The binder, an antibody Fv, covers the N-terminal stretch of an MbtH-like domain-containing protein, together with a neighbouring strand, nearby loops and one side of a helix.

Target sequence: MTSVFDRDDIQFQVVVNHEEQYSIWPEYKEIPQGWRAAGKSGLKKDCLAYIEEVWTDMRPLSLRQHMDKAAG

Starting design: VH: QVQLVQSGAEVKKPGASVKVSCKASGYVSPYNAVNWVRQAPGQGLEWMGDILPNIGGTQYDKKFQGRVTMTRDTSISTAYMELSRLRSDDTAVYYCARNLDNLDTGDKDDVWGQGTTVTVSS VL: DIQMTQSPSFLSASVGDRVTITCRASQGINSNLAWYQQKPEKAPKRLIYAASTLESGVPSRFSGSGSGTEFTLTISSLQPEDFATYYCQQSNSDPFTFGQGTKLEIK

Predicted starting complex, target first:
């Protein structure tokens, strides 16, 4: 079963939320509330490769900040 | 080899709601959509909507908007479809389906759940 | 919404026959079309995607062609296990509509 989210031939954009978590979204669709454009667009494969490169600490931002305070 | 295992059959009265689950038996990418398709007895296939598990974003066929909610819990690889204000013509088999894209080979694998029969009768 | 119309709705054929099923879209869908096979009391199984790309493990007697608004599924030599209902489905834009189905019966 194929959805627009599974297309290899359309433009996606990388999106990011306030917890610095990353996802993909079709470029022609409105970005869901709570997410914003991360400045990368391209085919799904390219967007996923970008996410793999930039999202190296997958812990939510609030958890990272909590752990940093606990260490200090 | 991943299987989608759906929750068991349901019998409901008109006006009630039903929530069907769809659990993957192994790893599935949160960047591939889970689709929900239904089939009334003796009828064809009807796409209801989908959800992208990573972001939780959904698309619904307008005939179900206001009555359908698709959700997921990525920690247990499970998607859900809830249909409210049921009526007798919602009697159908409900399927979940998704791709299992192999990025190394480029192959796309089509996987469907076994189906969940929902019967709505007075 | 894009309507998908299959022809014929019913088809009776003998083992060994060449079978052709057509699917017409109400507006252009490029090559964003899939073909499914469904046997009684089973989930559908995708045979073809992107109009002509054969799913892994599907016998080579199945082929798809077409683009734009007109598409065909061909079974070059019908086998007993091909007795099923066939659906086309567009994936160009939501809602991702199915054709009404073609029931293939063995004579």
């Amino acid at each position: 079963m194929t959805s627009v989210f599974d297309r290899d031939d359309i433009q996606f954009q990388v999106v990011v939320n306030h917890e610095e978590q990353y996802s993909i979204w079709p470029e022609y669709k409105e970005i869901p509330q709570g997410w914003r454009a991360a400045g990368k667009s391209g085919l799904k494969k390219d967007c996923l490769a970008y996410i793999e490169e930039v999202w190296t600490d997958m812990r939510p931002l609030s958890l990272r900040q909590h752990m940093d305070k606990a260490a200090g | 080899q991943v299987q989608l295992v759906q929750s068991g059959a349901e019998v409901k009265k008109p006006g009630a709601s039903v929530k069907v689950s769809c659990k993957a038996s192994g790893y599935v990418s949160p960047y591939n959509a889970v689709n929900w398709v239904r089939q009334a007895p003796g009828q064809g296939l009807e796409w209801m909507g989908d959800i992208l598990p990573n972001i939780g974003g959904t698309q619904y066929d307008k005939k179900f908007q206001g009555r359908v909610t698709m959700t997921r819990d990525t920690s247990i690889s499970t998607a859900y479809m809830e249909l409210s204000r049921l009526r007798s013509d919602d009697t159908a088999v409900y399927y979940c389906a998704r791709n299992l894209d192999n990025l190394d080979t480029g192959d796309k694998d089509d996987v469907w759940g076994q189906g969940t029969t929902v019967t709505v009768s007075s | 919404d894009i309507q998908m119309t299959q022809s014929p709705s019913f088809l009776s054929a003998s083992v060994g026959d060449r079978v052709t099923i057509t699917c017409r879209a109400s507006q252009g869908i490029n090559s964003n079309l899939a073909w499914y096979q469904q046997k009684p009391e089973k989930a559908p199984k995708r045979l073809i995607y992107a109009a002509s790309t054969l799913e892994s493990g599907v016998p080579s007697r199945f082929s798809g062609s077409g683009s734009g608004t007109e598409f065909t599924l061909t079974i070059s030599s019908l086998q007993p296990e091909d007795f099923a209902t066939y659906y086309c489905q567009q994936s160009n834009s939501d809602p991702f509509t199915f054709g009404q189905g073609t029931k293939l019966e063995i004579k």

HC and LC mark the binder's heavy and light chains, each numbered sequentially; residues without a chain label belong to the target. Every structure and every shift in binding described here comes from computation, not experiment. Each step makes one swap in the incumbent, the best design so far, and is judged against it.

## Step 1: LC D94F

LC Asp94, in CDR-L3, forms a salt bridge with Lys29. What happens when phenylalanine replaces it?

The swap is predicted to be very harmful. The variant cannot be placed reliably on the target, so its contacts are unknown. Losing a polar side chain beside the lysine may contribute.

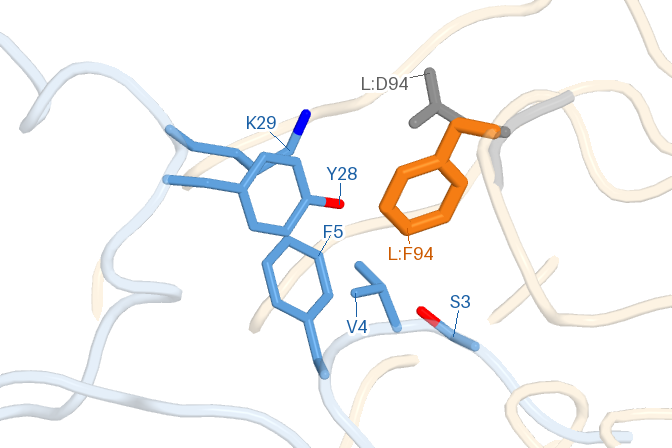
LC D94F laid onto the earlier pose near Tyr28 and Lys29, with the old side chain gray, the new one orange and target residues blue. Throughout, dashed lines are the polar contacts of just the one model drawn; the text goes by what most predictions agree on, which may be fewer bonds.

## Step 2: HC Y31F

HC Tyr31, in CDR-H1, rests against Ile24 and Leu48 and has a backbone hydrogen bond with Lys44. Does removing its hydroxyl matter?

Removal is predicted to be helpful, and HC Y31F is carried forward. Phenylalanine keeps the same contacts, so the gain may reflect a less polar ring suiting this hydrophobic patch.

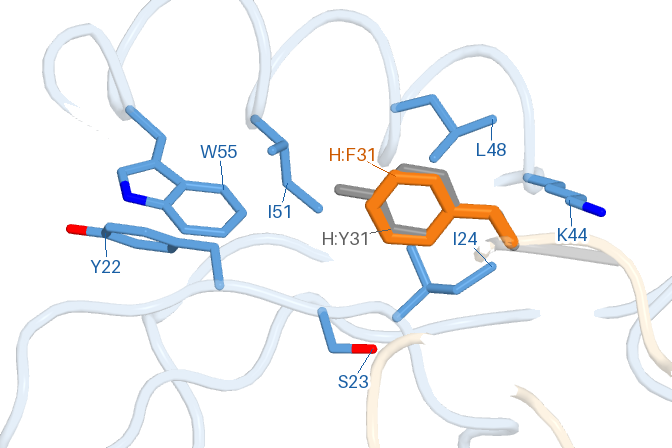
HC Y31F with Ile24, Lys44, Leu48 and Ile51.

## Step 3: LC D94P

In the new incumbent, LC Asp94 only grazes Tyr28 and Lys29. Can proline stand in?

Proline is predicted to be severely harmful. It makes no lasting contact, HC Gln59 stops resting against Lys29, and LC Asn92 loses its backbone bond with Arg7. Both replacements tried here remove a carboxylate, which may help position the loop near Lys29.

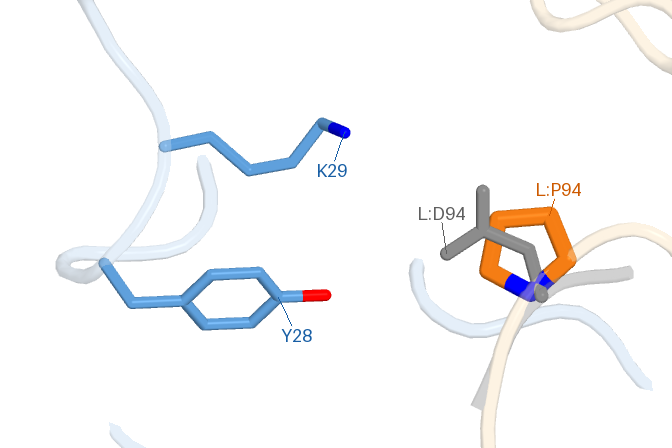
LC D94P beside Tyr28 and Lys29.

## Step 4: HC N32P

HC Asn32 hydrogen-bonds to Asp6. How does proline fare at this CDR-H1 position?

It is predicted to be very harmful. That bond disappears, as do the backbone bonds from HC Phe31 to Lys44 and HC Ala33 to Asp6. HC Phe31 shifts from Ile24 toward Ser23 and Ile51, suggesting that proline's rigid ring reshapes the loop.

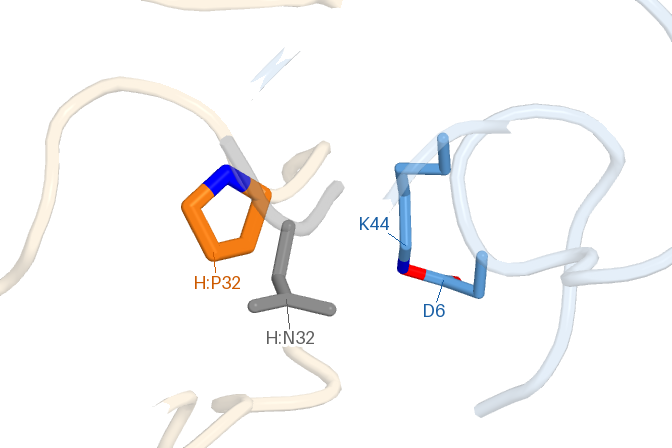
HC N32P with Asp6 and Lys44.

## Step 5: HC G57A

HC Gly57, in CDR-H2, lightly brushes Phe5 and Trp25. What does adding a methyl group do?

The addition is predicted to be harmless but no improvement, so the incumbent stays. Alanine leans on Trp25, while packing elsewhere against Phe5, Pro32 and Lys29 is lost. These changes may cancel out.

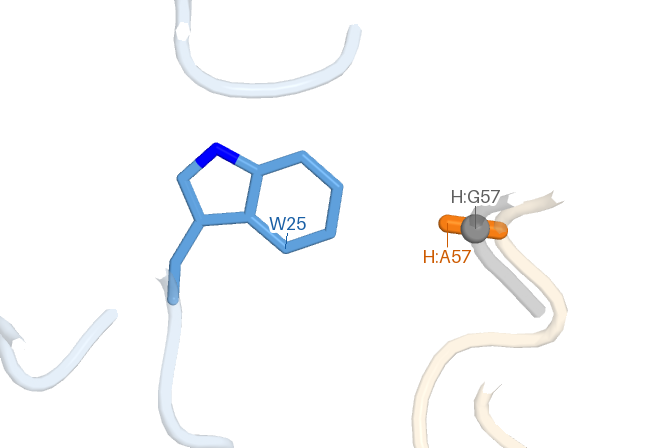
HC G57A next to Trp25.

## Step 6: HC N102D

HC Asn102, in CDR-H3, has no persistent contact with the target. Does a negative charge here change anything?

The predicted effect is neutral, and the swap is not kept. Aspartate also stays clear of the target, probably too far away for its charge to count.

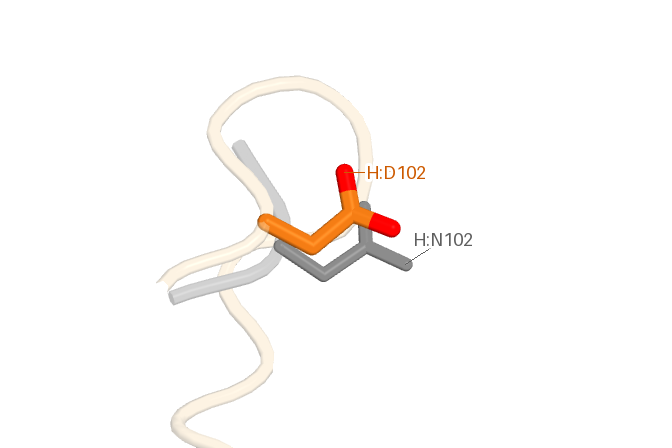
HC N102D, with no target residue near enough to draw.

## Step 7: HC R98K

HC Arg98, at the base of CDR-H3, just reaches Met1. Is lysine, also positive, an equivalent?

Lysine is predicted to be harmful. It holds no stable target contact, although LC Tyr36 gains a hydrogen bond to the Met1 backbone. The contacts do not explain the decline.

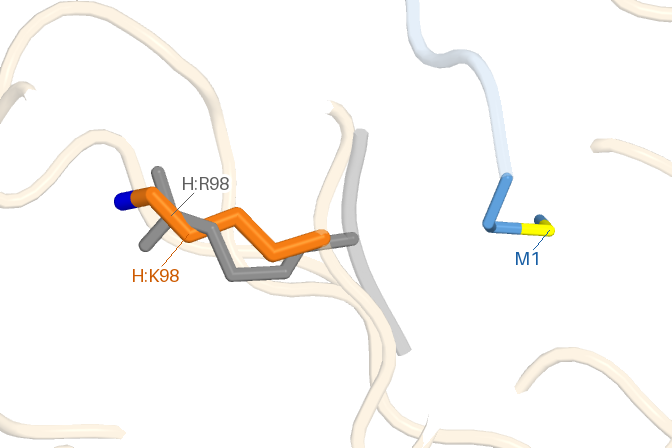
HC R98K near Met1.

## Step 8: LC N92Y

LC Asn92, in CDR-L3, makes a backbone hydrogen bond with Arg7. What follows from a swap to tyrosine?

This one is predicted to be harmless, without displacing the incumbent. The bond survives, presumably because it needs no particular side chain, and LC Asn32 now lies against Arg7.

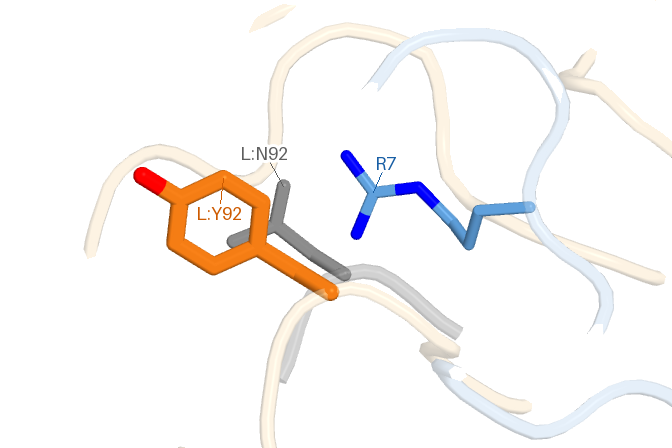
LC N92Y beside Arg7.

## Step 9: HC R98Q

HC Arg98 has only its glancing contact with Met1. How does uncharged glutamine compare?

The prediction is that it is harmful. Glutamine still skims Met1, and HC Lys108 now sits near the similarly charged Lys44. Since lysine also fared worse, charge alone is unlikely to be what arginine supplies.

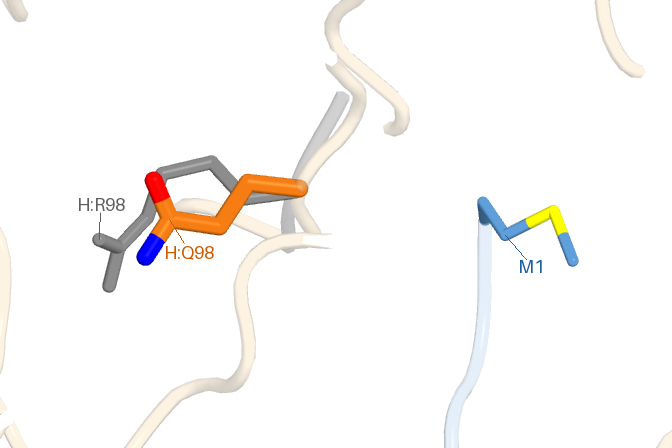
HC R98Q with Met1.

## Step 10: HC D101E

HC Asp101, in CDR-H3, lies close to another acid, Asp6. What if it is lengthened to glutamate?

Lengthening is predicted to be harmful. The carboxylate now lies near Asp8, so the repulsion seems to be moved without being relieved. Why that is worse is unclear from the contacts.

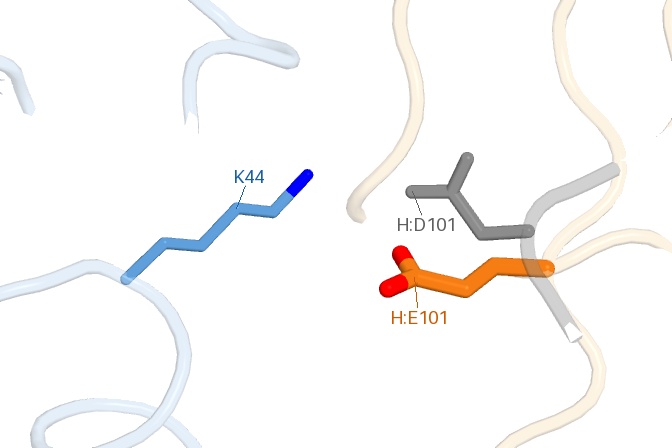
HC D101E with Lys44.

## Step 11: HC A33Y

HC Ala33, in CDR-H1, touches Phe5 and has a backbone hydrogen bond with Asp6. What does an aromatic ring do here?

Tyrosine is predicted to be strongly harmful. It still meets Phe5, but the backbone bond goes, and HC Asp50 loses both Ser3 and Phe5. Despite new contacts elsewhere, the ring probably crowds the target's N-terminal stretch out of position.

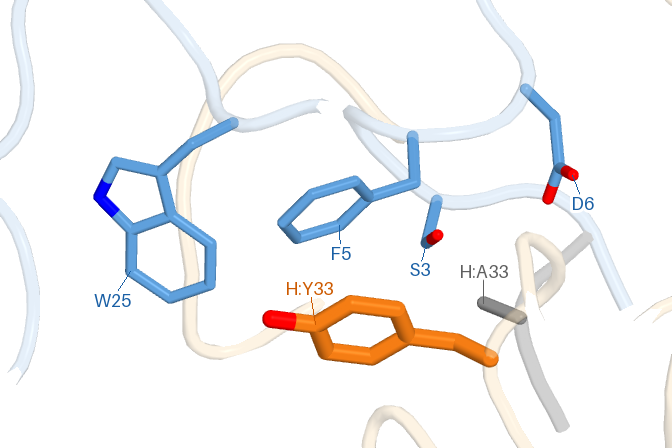
HC A33Y among Ser3, Phe5, Asp6 and Trp25.

## Step 12: HC R98H

Can histidine take over from HC Arg98 at the fringe of Met1?

Histidine is predicted to be harmful, and it makes no consistent target contact. With lysine and glutamine also worse, arginine's long, guanidinium-tipped side chain may be supporting the shape of CDR-H3.

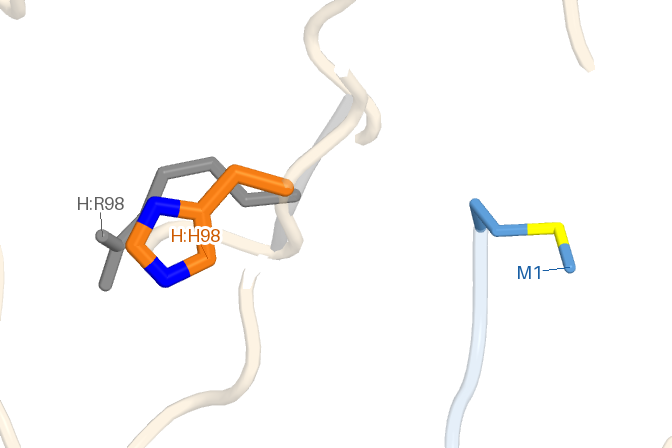
HC R98H close to Met1.

## Step 13: HC N35F

HC Asn35, in CDR-H1, lies against Met1 and hydrogen-bonds to its backbone. How does hydrophobic phenylalanine fare beside this methionine?

The swap is predicted to be harmful. The ring contacts Thr2 instead, and Met1 loses HC Val37, HC Trp47 and HC Ala97. The added bulk likely obstructs the methionine's pocket, outweighing new hydrogen bonds elsewhere to Thr2 and Asp6.

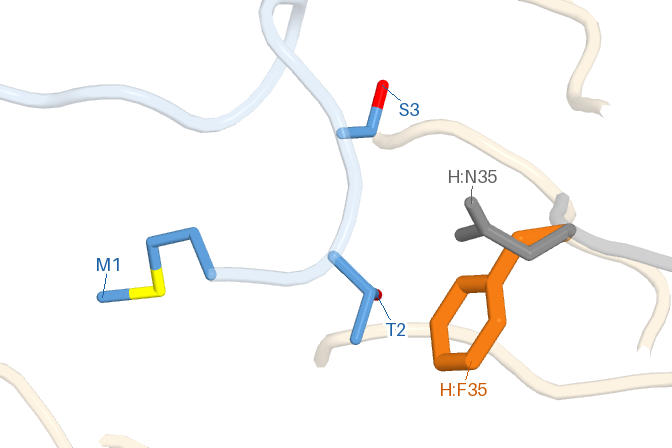
HC N35F with Met1, Thr2 and Ser3.

## Step 14: HC N99E

HC Asn99, in CDR-H3, hydrogen-bonds to Thr2 and the backbone of Met1. What comes of putting glutamate here?

Glutamate is predicted to be helpful, and it joins HC Y31F in the incumbent. It gives up the Met1 bond but both bonds to and presses against Thr2, while Met1 trades HC Ala97 for LC Phe96. A closer fit around Thr2 may outweigh the like charge of nearby Asp6.

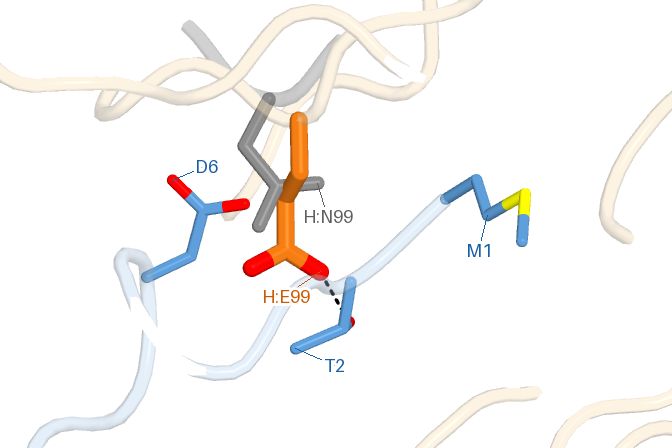
HC N99E with Met1, Thr2 and Asp6.

## Step 15: HC L52Y

HC Leu52, in CDR-H2, sits against Phe5. What is the effect of a larger, aromatic tyrosine?

It is predicted to be very harmful. Tyrosine reaches Ile24 and Trp25 as well as Phe5, but HC Phe31 loses Ile24 and HC Asp50 loses Phe5. The ring apparently gains its contacts by displacing better-fitting neighbours.

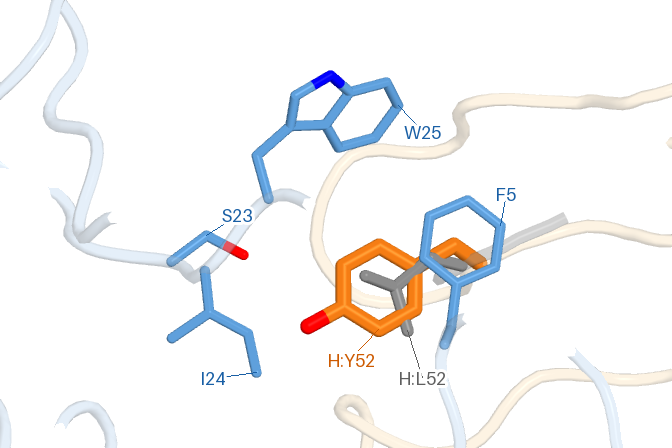
HC L52Y among Phe5, Ile24 and Trp25.

## Step 16: HC N54S

HC Asn54, in CDR-H2, touches and hydrogen-bonds to Ser23 on the target's strand. How does the shorter serine do?

This swap is predicted to be helpful and enters the incumbent. Serine keeps the hydrogen bond, and HC Phe31 now also reaches Ile51. A smaller side chain may let the binder settle closer to the helix.

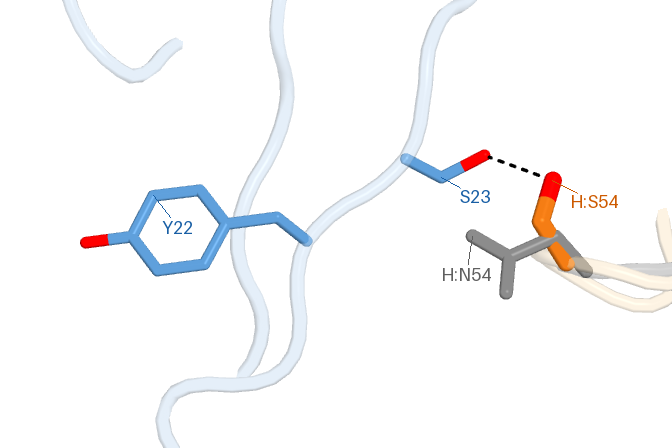
HC N54S beside Tyr22 and Ser23.

## Step 17: LC N92W

LC Asn92 still has its backbone bond with Arg7. Does bulky tryptophan make a difference?

Tryptophan is predicted to be harmless, with no gain to carry forward. As with tyrosine, the bond persists, suggesting that the main chain does the work here.

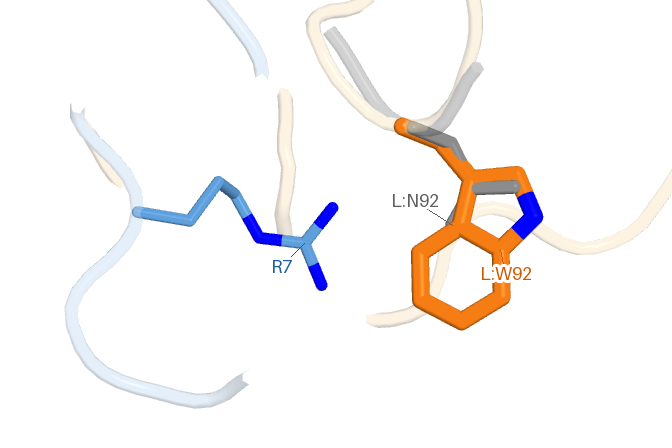
LC N92W next to Arg7.

## Step 18: LC F96L

LC Phe96, in CDR-L3, lies along Met1, Ser3 and Val4. What happens when it shrinks to leucine?

Predicted binding is essentially unchanged, and the incumbent stands. Leucine retains only Met1, but added packing by HC Gln59 against Lys29 and LC Asn32 against Arg7 may compensate, as may the separation of HC Asp101 from Asp8.

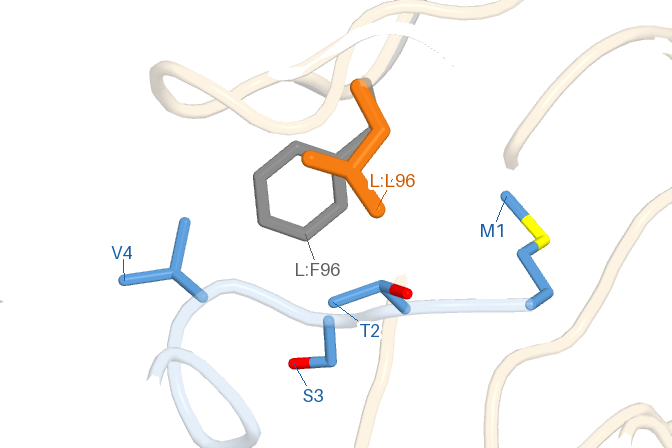
LC F96L with Met1, Ser3 and Val4.

## The resulting design

The best design combines HC Y31F, HC N99E and HC N54S. It is predicted to bind far better than the start, and its interface is modelled with confidence.

Final design: VH: QVQLVQSGAEVKKPGASVKVSCKASGYVSPFNAVNWVRQAPGQGLEWMGDILPSIGGTQYDKKFQGRVTMTRDTSISTAYMELSRLRSDDTAVYYCARELDNLDTGDKDDVWGQGTTVTVSS VL: DIQMTQSPSFLSASVGDRVTITCRASQGINSNLAWYQQKPEKAPKRLIYAASTLESGVPSRFSGSGSGTEFTLTISSLQPEDFATYYCQQSNSDPFTFGQGTKLEIK

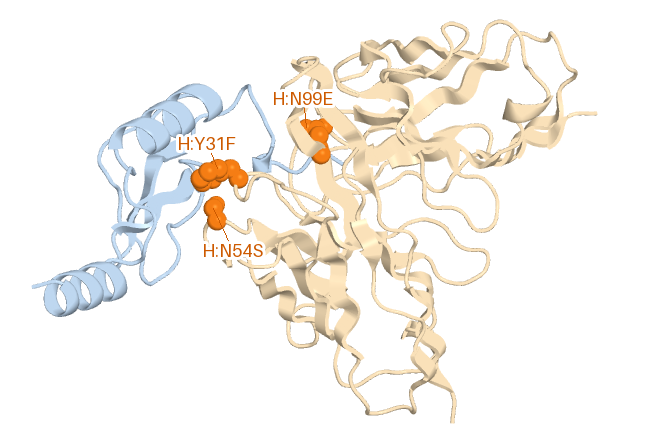
The whole final complex, with the target pale blue, the binder pale orange and side chains that differ from the start as orange spheres.

## What this target wants

The predictions favor an unobstructed pocket for Met1 between the chains, lined by HC Asn35, HC Val37, HC Trp47, LC Gln89 and LC Phe98. Along the following stretch, they favor HC Glu99 against Thr2, compact nonpolar side chains at HC 33 and HC 52 against Phe5, and HC Asn32 bonding to Asp6.

Farther out, the preferred model has phenylalanine at HC 31 on Ile24, Leu48 and Ile51, a small hydrogen-bonding residue at HC 54 for Ser23, hydrophobic HC Ile55 against Trp25, Pro32 and Trp35, and LC Asp94 near Lys29.

The predictions argue against aromatic bulk at HC 33, 35 and 52, proline at HC 32, lengthening HC Asp101, and replacing LC Asp94 or HC Arg98, even though that arginine scarcely meets the target.